Nanobody mutations against a GNAT acetyltransferase

This site asks a binder to pair with an exposed strand edge and cover the nonpolar face of an adjacent helix, all amid acidic and basic side chains. The target is a GNAT family acetyltransferase from Actinomadura madurae, and the binder is a nanobody. All structures here are modeled, so every effect on binding is a prediction rather than a measurement.

Target sequence: MSPASPHFCFVADADGGPVGFVTGMVGPIGLFENRAGRIEDLFVLPAHRRRGLATELVDAAVAELGRRGVVVYNVEVPHDWRAGLAFWRRRRHWKQDAVVFSRYD

Starting nanobody: QVQLQESGGGLVQAGGSLRLSCAASRSISDSSRTNWYRQPPGMQRELVATIDSDGDTDYADSVKGRFTISRDRARNTVYLQMNSLKPEDTGVYYCNALLLNFELRVIRSYWGQGTQVTVSS

Co-folded model of the target and the binder:
Amino acid sequence: MSPASPHFCFVADADGGPVGFVTGMVGPIGLFENRAGRIEDLFVLPAHRRRGLATELVDAAVAELGRRGVVVYNVEVPHDWRAGLAFWRRRRHWKQDAVVFSRYD
Amino acid sequence: QVQLQESGGGLVQAGGSLRLSCAASRSISDSSRTNWYRQPPGMQRELVATIDSDGDTDYADSVKGRFTISRDRARNTVYLQMNSLKPEDTGVYYCNALLLNFELRVIRSYWGQGTQVTVSS
């Protein structure tokens, strides 16, 4: 394993193969320097959804961020993605905190 | 590897009770979620109850108030207490465990072989 990468990944393995994953990283967010963390990707194959895998993946990511000394945890959820918003609004300890504006050229 | 074995199924009259057990072959890590699913005749498998690593539970609407999931960590066993059984509860009941291996950075899903529950009217 390489020296301290800011990134991590956990894989959900079911039925003999990978069916989902979560990625995240530690990095500076404003005044938090390297004590902030993000969950960047969360994916579970459609056939394996609603089985608690996304929850377990998030819990693993949060545990990893906690072990790295993170004091603030972030995730960005597309505003028009109803299932993602519902999932994150049900998570204990997570609050809808900010709005992101994007520019595409 | 973990092996899961369900037991406690059988034939029961409507209104009766059964307690299902799901025994794991070895100690389950602190980071686990255990689910009970059922497959009614001719239908797809459906989630019935779940218990997460913190002990928080959730239930399908069709079984709320009648079924209770619980865990005995010392015995590596999860239970499903099924009360006020109805004919529509008939099906094969499966135990499913999601286990985190933190060192490998993998969550693995394990299934039991299933136990038949038949509720006669």

Numbering is sequential along each chain, with no antibody scheme. The nanobody starts with its CDR3 running along target V11 to D13, while its CDR1 meets the helix around target E56. Mutations are always in the nanobody.

The first variant combines D54R and S109E. D54, in CDR2, has no steady target contact, while S109, in CDR3, pairs its backbone with target D13 and rests on A14. Against the starting design, the pair likely wins on binding and becomes the current lead. E109 keeps those contacts and forms a salt bridge to target R51, despite the like charge of D15 nearby, and R54 bridges to target D59. Either new charge pair could be responsible.

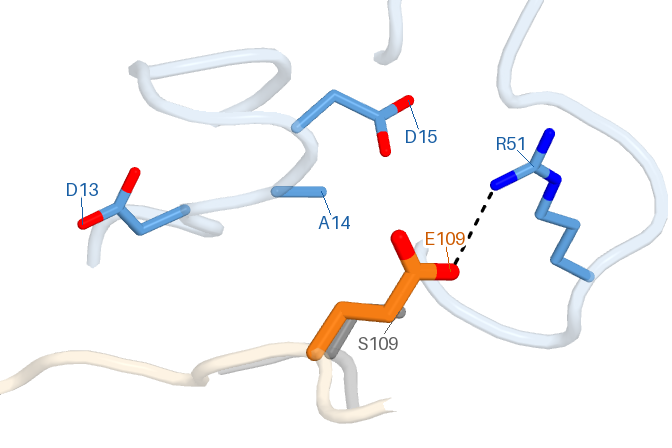
S109E beside target D13, A14, D15 and R51, with the old side chain gray, the new one orange and target residues blue. In every panel, a dashed line is a polar contact in that particular model; a bond that most other predictions lack is treated as absent in the text.

Next come N35W and E109R. N35, in CDR1, only grazes target R51, the salt-bridge partner of E109. When both are applied, contact with the target should weaken sharply. No reliable pose emerges. Arginine would face a like charge in target R51, and tryptophan may crowd the same spot.

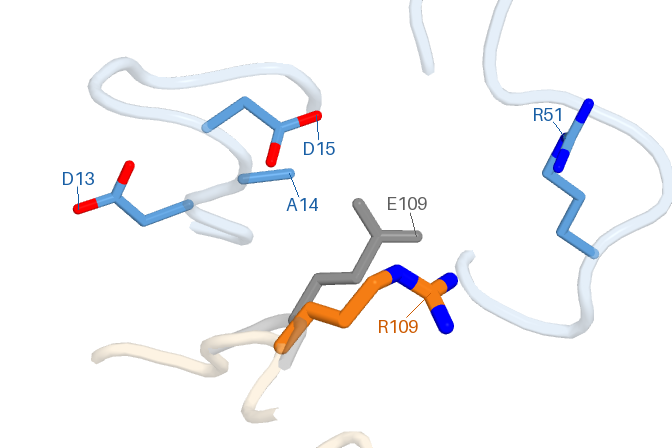
E109R with target D13, A14, D15 and R51.

S53P changes a CDR2 serine that brushes target D59, and F102L a CDR3 ring lying on target F10, A63 and E64. The predicted affinity comes out behind that of the current lead. L102 reaches only target F10, P53 skims target E56, and the R54 salt bridge disappears. Leucine may be too short to span strand and helix, though proline could also disturb CDR2.

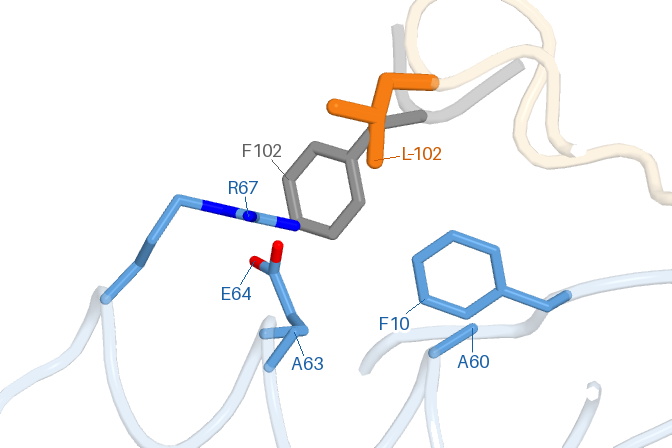
F102L with target F10, A60, A63, E64 and R67.

S32N and L98F alter a CDR1 residue at the fringe of target E56 and a CDR3 leucine against target G52, L53 and E56. Modeled binding is on par with that of the current lead, which stays. N32 remains marginal, and F98 lies on target R51 and L53, apparently trading one set of contacts for a comparable one.

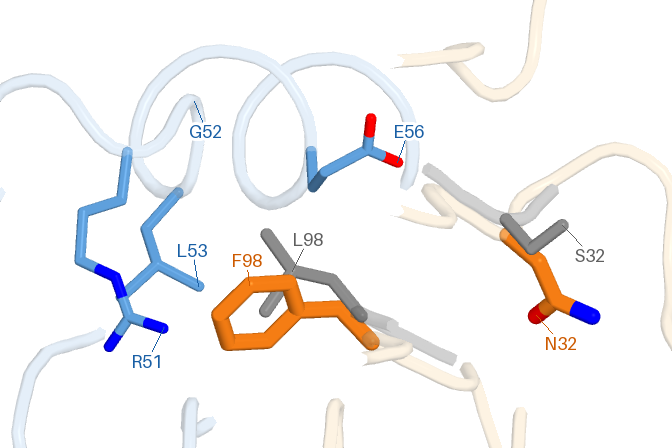
L98F and S32N with target R51, G52, L53 and E56.

S31P and R33K both fall in CDR1. S31 hardly meets target E56, whereas R33 forms a salt bridge with it and lies against it and G52. Following these mutations, the modeled complex shows severely impaired binding. K33 bridges to target E56 and D59 but loses the packing, P31 has no steady contact, and R54 loses its bridge. Charge alone may not replace arginine's flat guanidinium group, or proline may distort the loop.

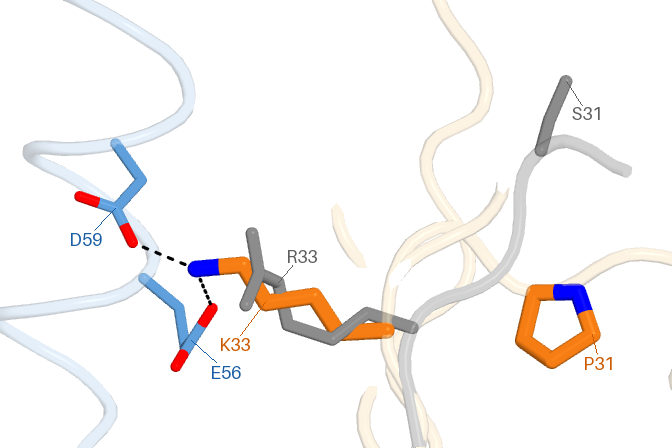
R33K and S31P with target E56 and D59, the old binder laid onto the new pose.

S53N revisits the serine near target D59, together with I107Q. I107, in CDR3, makes backbone hydrogen bonds to target V11 and D13 and nestles against A12, E56 and L57. Against the current lead, this variant likely loses heavily on binding. It has no dependable pose. A polar amide plausibly suits this largely nonpolar niche poorly, although S53N may contribute.

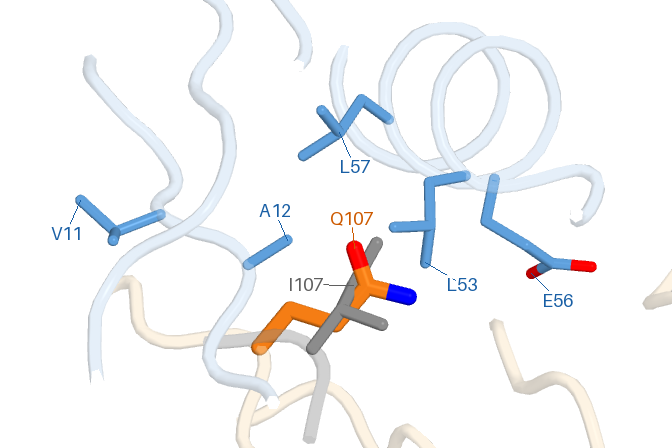
I107Q with target V11, A12, L53, E56 and L57.

I107M changes the same isoleucine, and R108K its neighbor, which forms a salt bridge with target D13. With both applied, contact with the target should weaken. M107 keeps the isoleucine's contacts and adds target A60, while K108 touches D13 without a salt bridge. The missing bridge may be the cost, or flexible methionine may brace the strand less well than β-branched isoleucine.

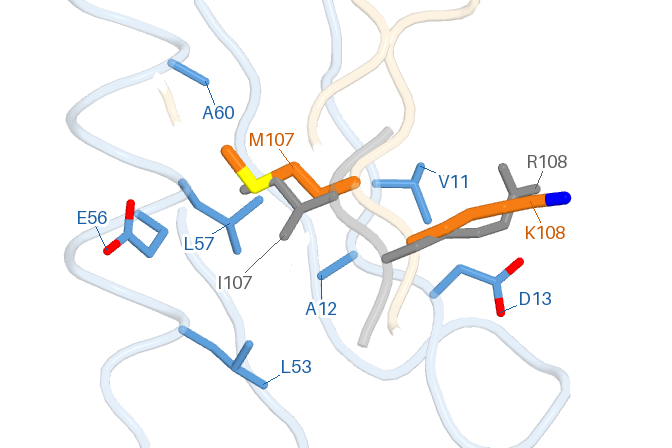
I107M and R108K with target V11, A12, D13, L57 and A60.

R105M comes with E109K, which reverses the charge facing target R51. R105, in CDR3, lies on target F10, pairs its backbone with V11 and bridges to E64, close to the like charges of R67 and R68. The predicted affinity comes out far behind that of the current lead. The model finds no convincing pose, perhaps because two salt bridges are removed at once.

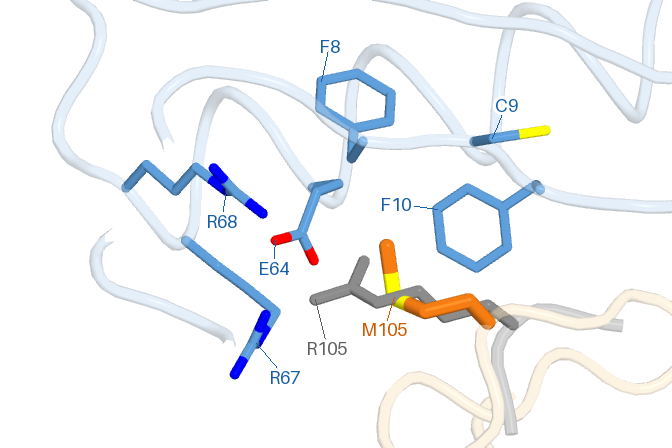
R105M with target F10, E64, R67 and R68.

D30G changes a CDR1 residue with no steady target contact, and L98W enlarges the leucine on target G52, L53 and E56. Predicted binding is level with that of the current lead, so neither is kept. G30 stays clear of the target, while W98 spreads over target A12, D13, A14, V19, H48 and L53. E109 loses its bridge to target R51, which may cancel the benefit of broader packing.

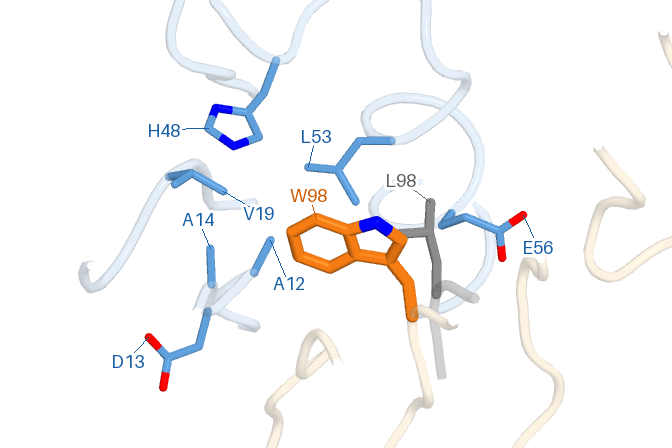
L98W with target A12, D13, A14, V19, H48 and L53.

L98Y places tyrosine at that same spot, while L99V shortens a neighbor lacking steady target contact. Following these mutations, the modeled complex shows improved binding, and this becomes the current lead. Y98 lies on target R51 and L53, and V99 stays out of contact. Hydrogen bonds appear from R33 to the target G52 backbone and from S53 to target E56. Since phenylalanine packed similarly without a gain, the hydroxyl or an indirect effect of V99 may matter.

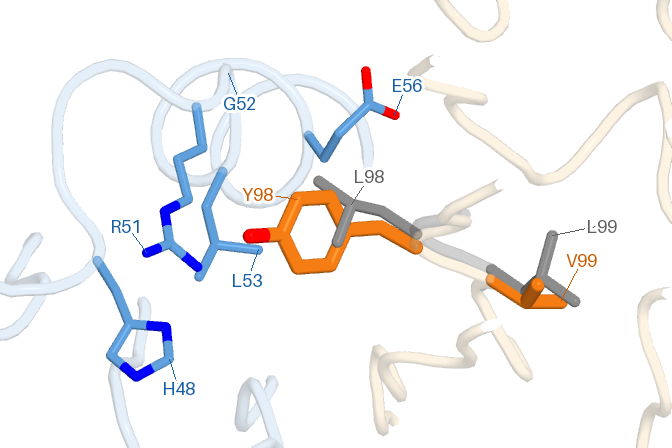
L98Y and L99V with target H48, R51, G52, L53 and E56.

R33N and R108G replace the arginines bridging to target E56 and D13, the former also gripping target G52. Against the current lead, the pair likely loses by a wide margin. No trustworthy pose results. Both acids would be left without these partners, and glycine may also loosen the CDR3 strand.

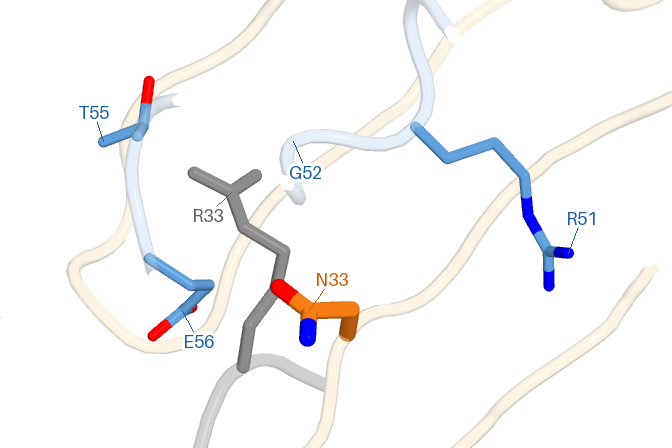
R33N with target R51, G52, T55 and E56.

Y98F removes the hydroxyl from the ring on target R51 and L53, and R105N shortens the residue on target F10, V11 and E64. When they are applied, contact with the target should weaken greatly. F98 packs as tyrosine did, though R33 loses its hydrogen bond to target G52. N105 keeps target F10 and V11 and bonds to the C9 backbone, but gives up E64. That lost salt bridge is the likelier cause, since phenylalanine was tolerated earlier.

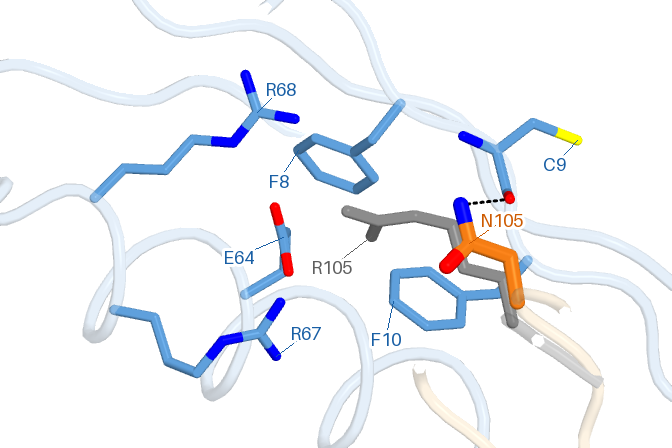
R105N with target C9, F10, E64, R67 and R68.

R108K and E109V alter the adjacent residues that bridge to target D13 and R51. The computed affinity comes out well behind that of the current lead. This time K108 retains the salt bridge. V109 keeps the backbone pairing but cannot match the charge of target R51, and R33 slips off target G52. Losing the acid may matter, although the L98W variant lost the same bridge without a net penalty.

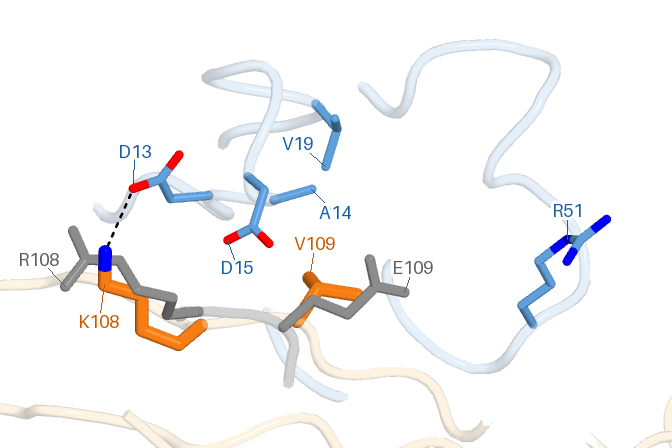
E109V and R108K with target D13, A14, D15 and R51.

D52P replaces a CDR2 aspartate close to the like charge of target E56, and N96S changes a CDR3 residue without steady target contact. Predicted binding is better than that of the current lead, and both mutations carry forward. P52 just brushes target E56, S96 stays out of contact, and N35 regains a hydrogen bond to the target R51 backbone. Relief of repulsion is a plausible reason, though N96S may help indirectly. The gain comes even as S53 loses its hydrogen bond and R54 its salt bridge.

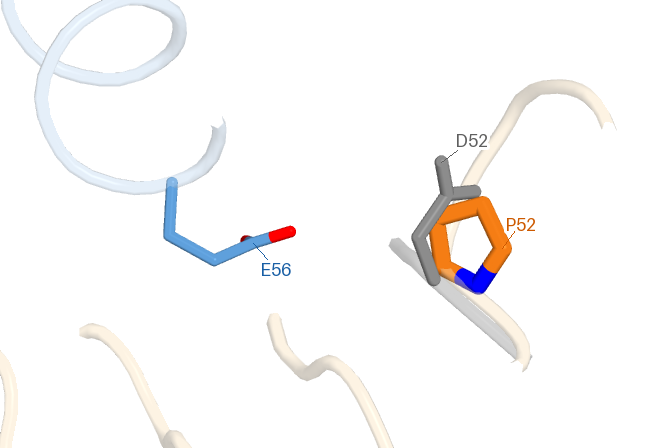
D52P with target E56.

S32H enlarges the serine at the edge of target E56, while R108A removes the charge paired with target D13. Following these mutations, the modeled complex shows much poorer binding. Its pose is too uncertain to read. Loss of the salt bridge would fit the other results at 108, but the histidine cannot be ruled out.

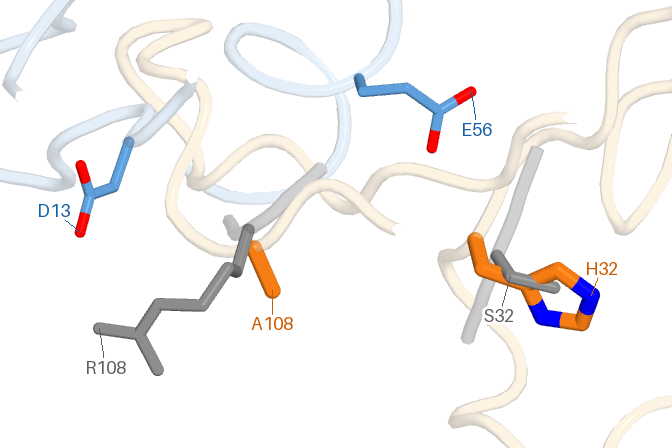
R108A and S32H with target D13 and E56, the variant laid onto the earlier design's pose.

F102M replaces the ring now touching target F10, A63, E64 and R67, and V106I extends a CDR3 residue that skims target F10, V11 and D13. Against the current lead, the pair likely ties on binding and is not kept. M102 holds all those partners except target R67, and I106 remains peripheral. Methionine seems to have the reach that leucine lacked.

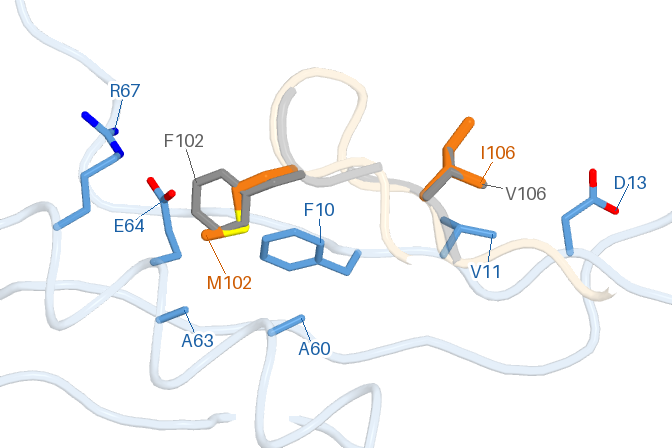
F102M and V106I with target F10, V11, D13, A63, E64 and R67.

The best design carries D52P, D54R, N96S, L98Y, L99V and S109E. It has a confidently modeled interface and is predicted to bind far better than the start.

Final nanobody: QVQLQESGGGLVQAGGSLRLSCAASRSISDSSRTNWYRQPPGMQRELVATIPSRGDTDYADSVKGRFTISRDRARNTVYLQMNSLKPEDTGVYYCSAYVLNFELRVIREYWGQGTQVTVSS

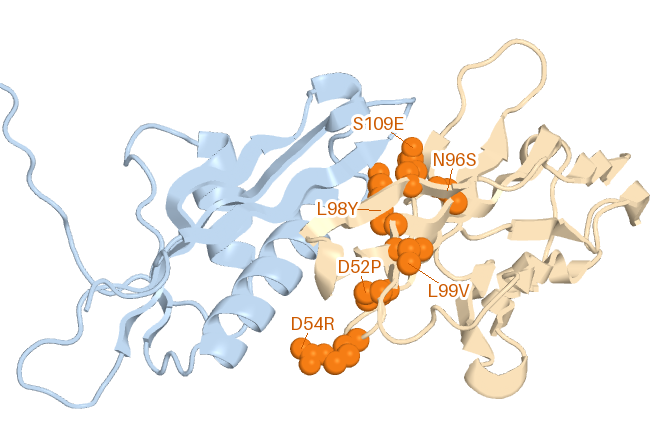
The whole final complex, with the target pale blue, the binder pale orange and side chains that differ from the start as orange spheres.

The predictions favor a CDR3 that pairs with target V11 and D13 through the backbones of 105, 107 and 109. For packing, they favor isoleucine at 107 against target A12 and L57, phenylalanine or methionine at 102 across target F10 and the helix, and tyrosine at 98 on target R51 and L53. L100 on target F10 and A60, and D56 paired with target R92, persist but are untested.

Around this core, the preferred charges are arginines at 33, 105 and 108, facing target E56, E64 and D13, and glutamate at 109 facing target R51. The models argue against replacing those arginines, even with lysine at 33 or 108, and against a base at 109, a polar side chain at 107 or an acid at 52. Because every variant pairs two mutations, each preference remains an inference.